A Minibinder for a Bacterial Putative Pre-16S rRNA Nuclease

The target was a putative pre-16S rRNA nuclease from Bacteria, and the binder was a minibinder of 67 residues.

Target sequence: MSLRMRILAVDYGSKRIGLALSDETHTIASPIGYISARPLDKVMDELKKISATHKVGLIIIGLPLNMDGTEGPAAVEVREFAALVEKTISIPVKLIDERLTTVAAEKLLIEGRLRREKRKLKRDAIAASILLQGYLDTAQPD
Starting binder sequence: QYEEYIEELRKKYPVVEVVEMPNFYAVIFRGKKGNLMPMLIPKRNMSLRELRDAVDEQFEFLEELEQ

All structures and binding outcomes described here were computed, not measured in a laboratory.

The first design carried E57N, on the binder's second helix. For this substitution, predicted binding to the target was higher, and E57N became part of the parent. E57 had sat close to D23 and E24, two acidic residues in a target loop. N57 made no steady contact of its own, so the gain probably came from removing a negative charge from an already negative neighborhood.

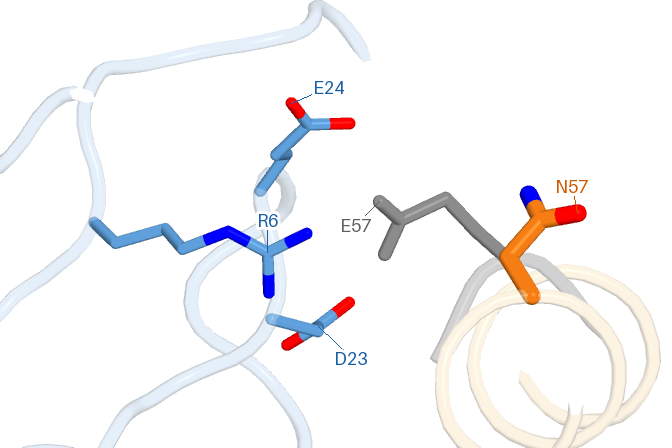
E57N on the binder, with its old side chain in gray, its new one in orange, and target residues R6, D23 and E24 in blue. Here and below, any dashes link polar atoms that lie close in one sampled model; the text counts only contacts that most of the models share.

The next design placed L36E on the binder's third strand. Built from the parent, it was predicted to be neither a stronger nor a weaker binder, and the parent stayed as it was. L36 had packed against the target's E117, K120 and L121, whereas E36 held no steady contact. Small contacts shifted elsewhere, including a new hydrogen bond from N23 to T102, but they do not clearly explain why the lost packing cost nothing.

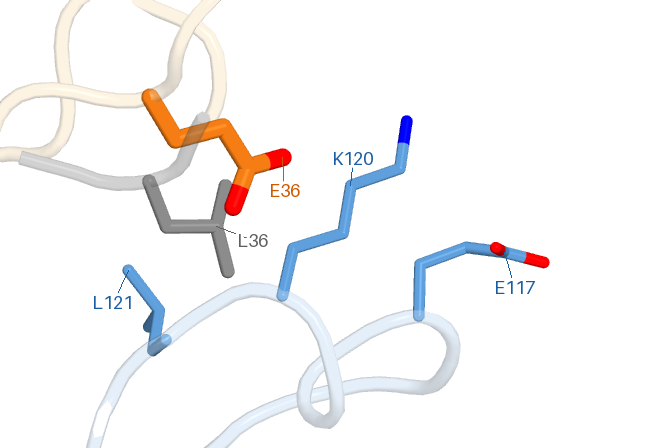
L36E beside target residues E117, K120 and L121.

Three substitutions then came together: L40I on the third strand, R44M in the loop after it, and E50Q on the second helix. Their joint effect was predicted to be much weaker binding, and the parent was kept. I40 preserved the backbone pairing with A29 but no longer packed on I130. M44 lost the salt bridge that R44 had made with D137, and Q50 lost E50's packing on M1. The missing charge pair is a plausible contributor, though the three changes cannot be separated.

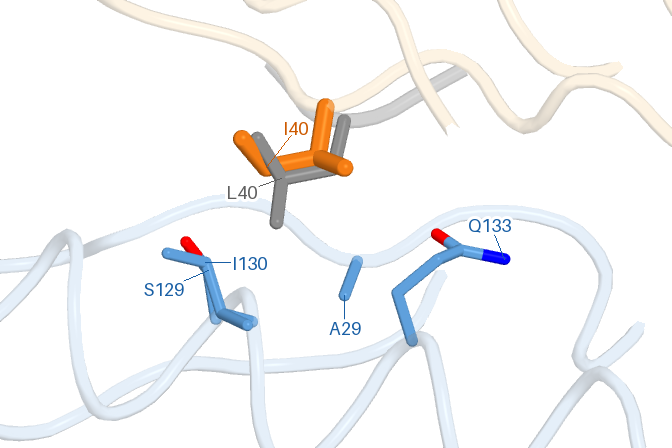
L40I beside target residues A29, S129, I130 and Q133.

M39R changed a third-strand residue whose side chain had packed on the target's I28. Carrying it, the binder was predicted to form a far weaker interaction than the parent's, and the substitution was dropped. The model did not settle on a reliable placement for this binder, so no new contacts can be described. A likely reason is that a long, charged arginine suited a site beside isoleucine poorly, where methionine had offered a flexible, largely nonpolar side chain.

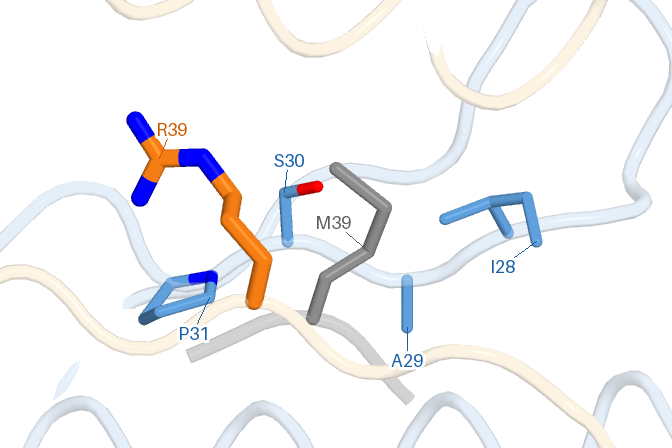
M39R beside target residues I28, A29, S30 and P31.

Another design combined N35D, L36Y and L40G, all on the third strand. With the parent as the point of comparison, the predicted binding outcome was a large loss, and none of the three was kept. D35 gained a salt bridge with R123, and Y36 packed on R119 and L121. G40 kept the backbone pairing with A29 but gave up L40's packing on S129, I130 and Q133. Since glycine has no side chain to fill that space, its loss may have outweighed the new contacts, but the design does not isolate it.

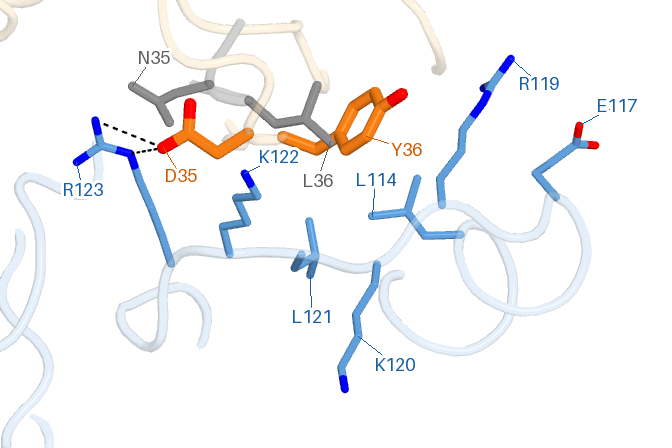
N35D and L36Y near target residues L114, E117, R119, K120, L121, K122 and R123.

L51E lay on the second helix, where L51 had only brushed against T27 and I28. For this substitution, predicted binding was lower, and the parent remained in place. E51 made no steady contact, and scattered packing was lost elsewhere, including V16 on E117 and E17 on L114. The direct contacts at position 51 were too slight to explain the loss.

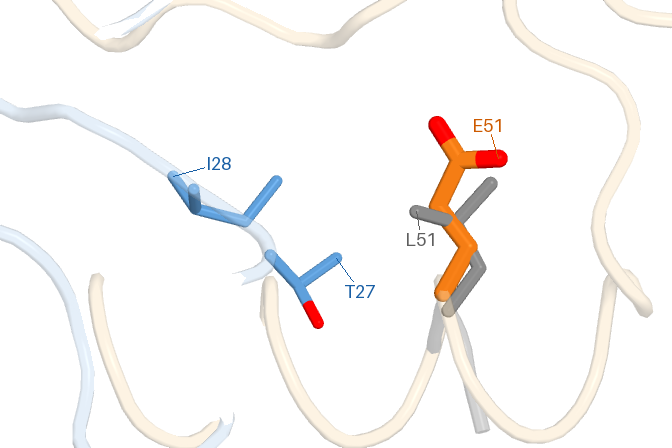
L51E beside target residues T27 and I28.

The following design paired A26F, on the second strand, with N57R, on the second helix. Built from the parent, it was predicted to be the stronger binder, and both substitutions were carried forward. A26 had packed on I110 alone, while F26 reached both I110 and I126 on the target's helices. N57 had been idle, while R57 packed on L3 and formed a salt bridge with E24. A larger nonpolar surface and a charge opposite to the acidic loop both fit the gain, but their shares are unknown.

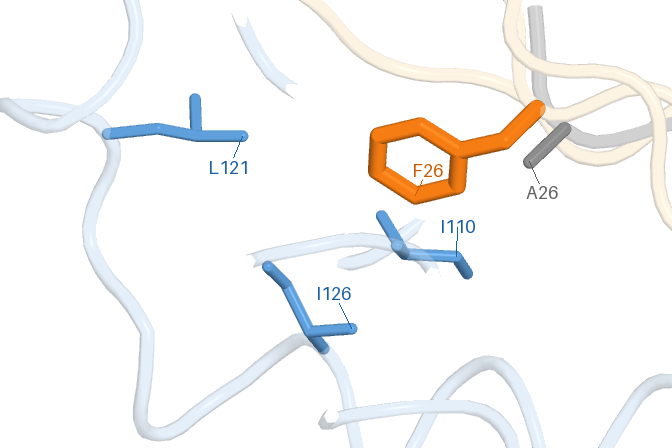
A26F beside target residues I110, L121 and I126.

R10K on the first helix was joined by L36E and P38A on the third strand. The three together were predicted to give stronger binding, and all became part of the parent. Position 10 touched nothing steadily before or after. L36 had packed on K118 and L121, whereas E36 formed a salt bridge with R119 and hydrogen bonds to the backbone of K120 and L121. A38 kept the packing on P31 and L121 and added a backbone hydrogen bond to S30. The new charge pairing at position 36 may have helped, although L36E alone had made no difference in an earlier parent.

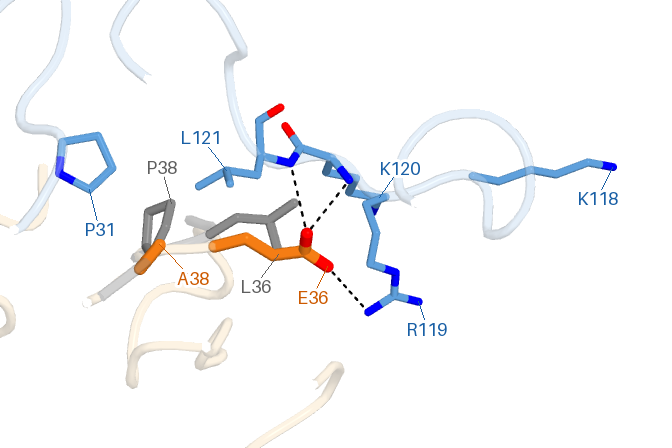
L36E and P38A beside target residues P31, K118, R119, K120 and L121.

N23R altered a binder loop residue that had barely met D137. Carrying it, the binder was predicted to interact with the target about as well as the parent did, and the parent was unchanged. R23 formed a salt bridge with E106, on a target helix. That opposite-charge contact evidently brought no clear predicted benefit, perhaps because it lay at a position where little had been at stake.

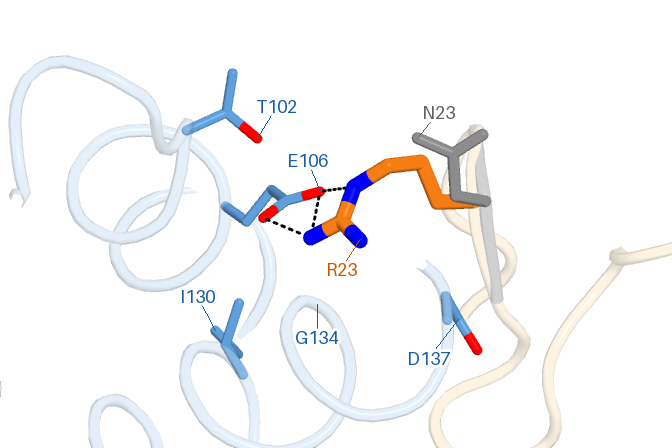
N23R near target residues T102, E106, I130, G134 and D137.

N23R returned with I28V on the second strand and A54R on the second helix. Compared with the parent, the predicted outcome was a wash, and none was carried forward. This time R23 only grazed D137. V28 kept its packing on L121 but lost that on L114 and R119, as might be expected of a smaller side chain. R54 packed on T25 and T27 and hydrogen-bonded to T27, while Q58 lost its bond to the backbone of L21. Gains and losses may have offset one another.

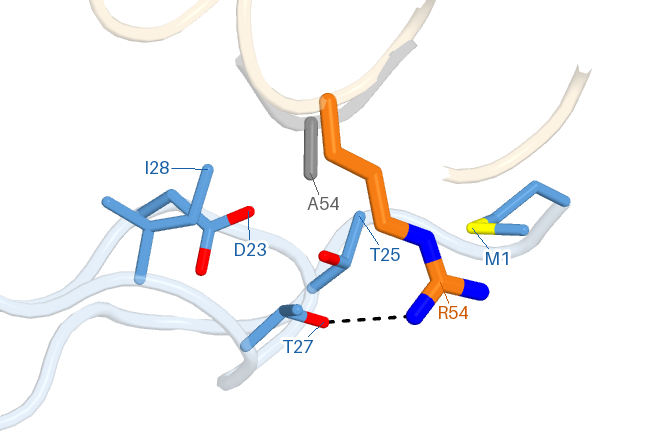
A54R near target residues M1, D23, T25, T27 and I28.

E17K on the first strand, F26A on the second and M37L on the third were tried together. For this set, predicted binding was lower, and the parent was retained. E17 had formed a salt bridge with R113, despite lying near the like-charged E117; K17 lost that bridge and packed on G112. A26 gave up the phenylalanine's contacts with I110, L121 and I126, touching L108 instead. Position 37 barely met L121 either way. Lost charge pairing and lost nonpolar surface both fit the result, without a way to divide the blame.

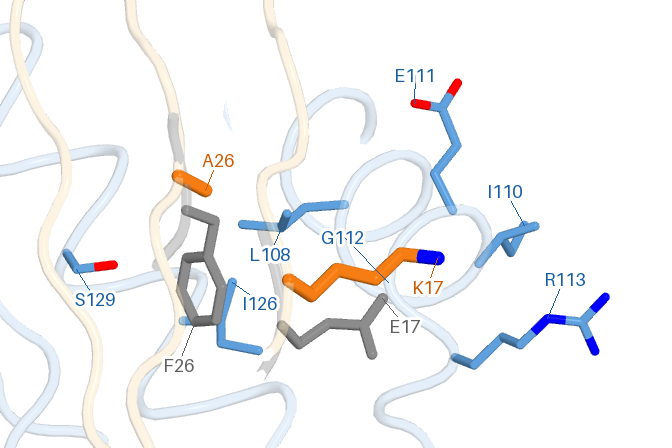
E17K and F26A near target residues L108, I110, E111, G112, R113, I126 and S129.

The next design held E36V on the third strand and L62F on the second helix. Built from the parent, it was predicted to be the weaker binder, and neither substitution was kept. V36 packed on E117, K120 and L121 but could not replace E36's salt bridge with R119 or its hydrogen bonds to the loop backbone. F62 packed on S30, just as L62 had. The loss of polar contacts at position 36 is the likelier explanation, though not a proven one.

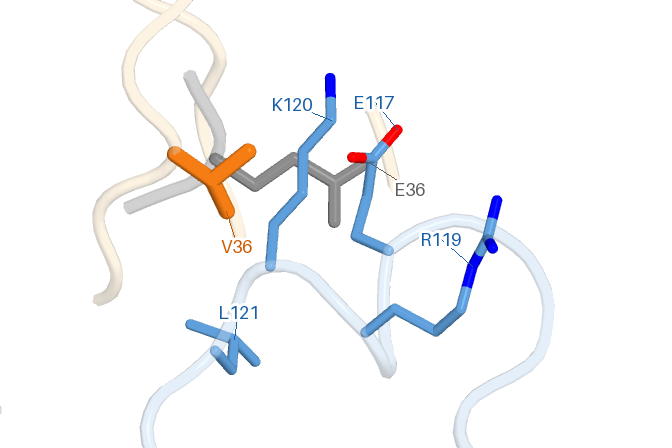
E36V beside target residues E117, R119, K120 and L121.

E20D on the first strand was combined with N23R in the neighboring loop. Binding was predicted to get neither stronger nor weaker, so the parent stood. Position 20 had no steady target contact with either acid. R23 again formed a salt bridge with E106, and L65 newly packed on I32. Keeping the same charge at position 20 was probably a mild change, and the added bridge again brought no visible advantage.

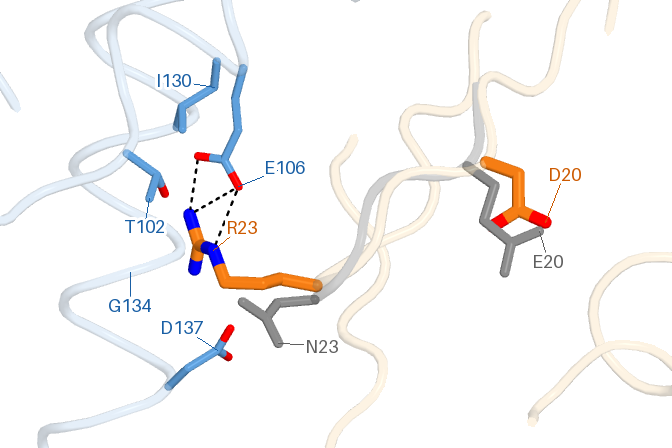
N23R and E20D near target residues T102, E106, I130, G134 and D137.

Q58N shortened a side chain on the second helix. Carrying it, the binder was predicted to form an interaction that matched the parent's, and Q58 was retained. Q58 had hydrogen-bonded to R6, S30 and the backbone of L21. N58 kept only the bond to S30, along with packing on D23 and I28. The shorter amide seems to have preserved enough of the contact, though the bonds lost would have suggested some cost.

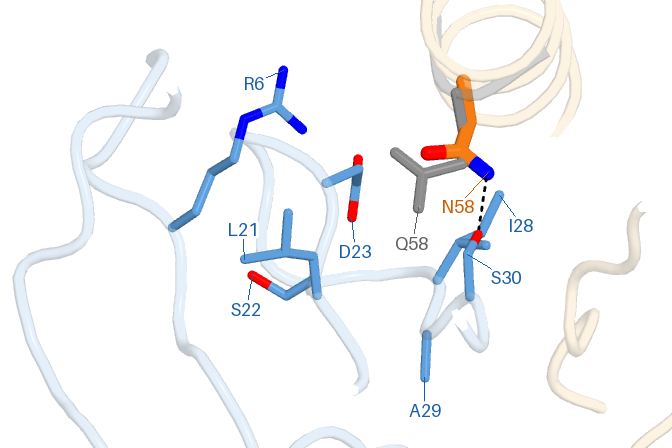
Q58N near target residues R6, L21, S22, D23, I28, A29 and S30.

F61T replaced an aromatic residue on the second helix. Against the parent, the predicted outcome was a wash, and F61 stayed. F61 had packed on R6, L21 and H54, whereas T61 packed on R6 alone and hydrogen-bonded to it. Nearby, Q58 gained packing on S30 and L65 gained packing on I32. The new polar contact and these neighbors may have made up for the missing ring.

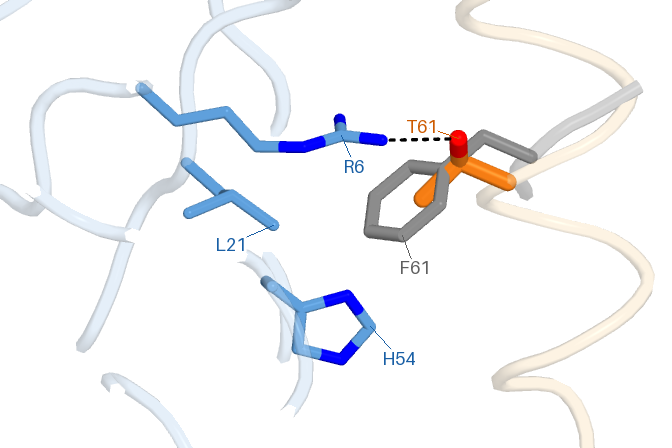
F61T beside target residues R6, L21 and H54.

A54K introduced a long, positively charged side chain on the second helix. For this substitution, predicted binding held steady, and the parent did not change. A54 had packed on T27; K54 reached T25 as well and hydrogen-bonded to T27. Meanwhile Q58 lost its bonds to R6 and to the backbone of L21. The extra reach was plausibly offset by those losses.

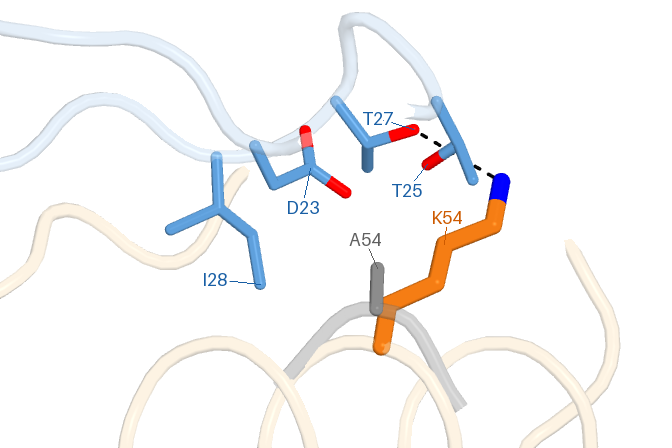
A54K near target residues D23, T25, T27 and I28.

E50N, Q58E and F61V were placed together on the second helix. Built from the parent, this design was predicted to be the weaker binder, and all three were dropped. N50 barely met M1. E58 gained a salt bridge with R6 but lost the hydrogen bonds to S30 and the backbone of L21. V61 only grazed R6, where F61 had packed on R6, L21 and H54. One charge pair probably did not repay so many lost contacts, but no single substitution can be held responsible.

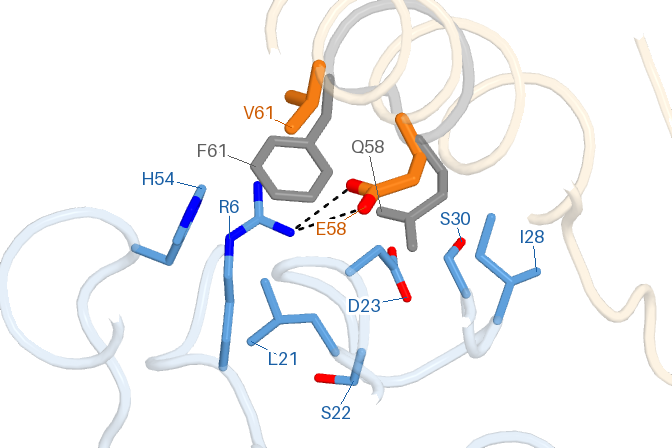
Q58E and F61V near target residues R6, L21, S22, D23, I28, S30 and H54.

M46I, in the loop before the second helix, was paired with A54R on that helix. The design was predicted to bind neither more strongly nor more weakly, and the parent was kept. I46 barely touched T27, on which M46 had packed. R54 packed on T25 and T27 and hydrogen-bonded to T27, but Q58 again lost its bond to the backbone of L21. A modest exchange of contacts fits the unchanged prediction.

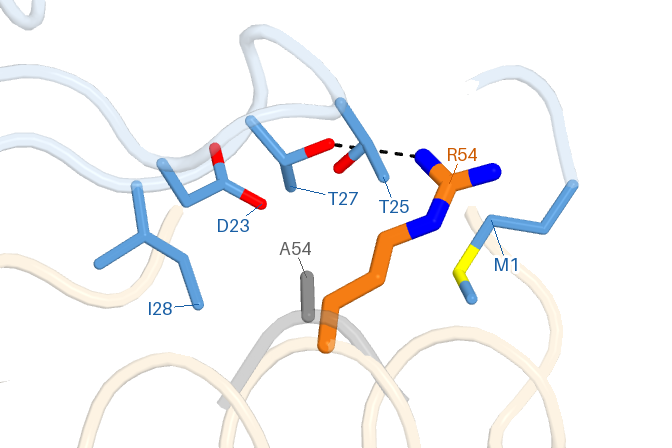
A54R near target residues M1, D23, T25, T27 and I28.

The best design overall was the parent formed when R10K, L36E and P38A were added to A26F and the arginine at position 57. Its predicted binding was far stronger than that of the starting design.

Final binder sequence: QYEEYIEELKKKYPVVEVVEMPNFYFVIFRGKKGNEMAMLIPKRNMSLRELRDAVDRQFEFLEELEQ

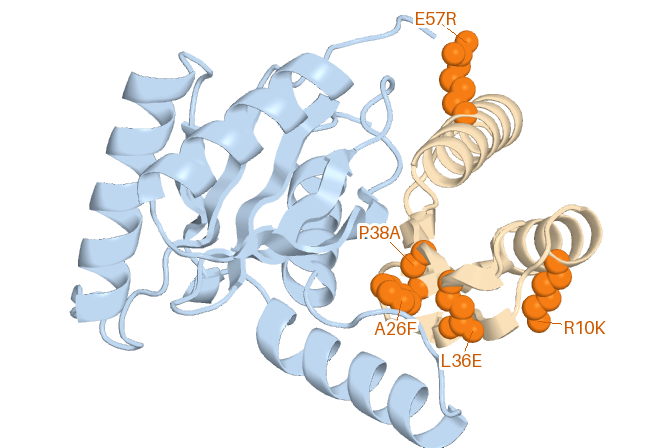
The whole final complex, with the target in pale blue, the binder in pale orange, and the side chains that differ from the start as orange spheres.

The predictions favor a binder that matches each part of this target with a different chemistry. Near the acidic loop residues D23 and E24, position 57 should not be acidic: asparagine helped by itself, and arginine belonged to a pair that helped further. Position 39 should stay nonpolar against I28, since arginine there was strongly disfavored. Position 40 probably wants leucine, which adds packing on S129, I130 and Q133 to the backbone pairing with A29; isoleucine and glycine appeared only in combinations predicted to be much weaker. Phenylalanine at position 26 looks well suited to I110 and I126, though it was never tested alone.

Charge is best placed where it has a partner. Glutamate at position 36 can meet R119 and the nearby loop backbone, but its value seems to depend on the rest of the binder. E17 facing R113 and R44 facing D137 are also worth keeping, with the caution that their replacements were tested only in groups. L51 should be kept as well, even though its contacts do not show why.

Other positions leave more freedom. Arginine at 23, arginine or lysine at 54, asparagine at 58 and threonine at 61 all left predicted binding about the same. Extra contacts at such places are no promise of improvement. What to avoid is an acid beside D23 and E24, arginine in place of M39, glutamate in place of L51, and, more tentatively, trimming the nonpolar side chains at positions 26 and 40.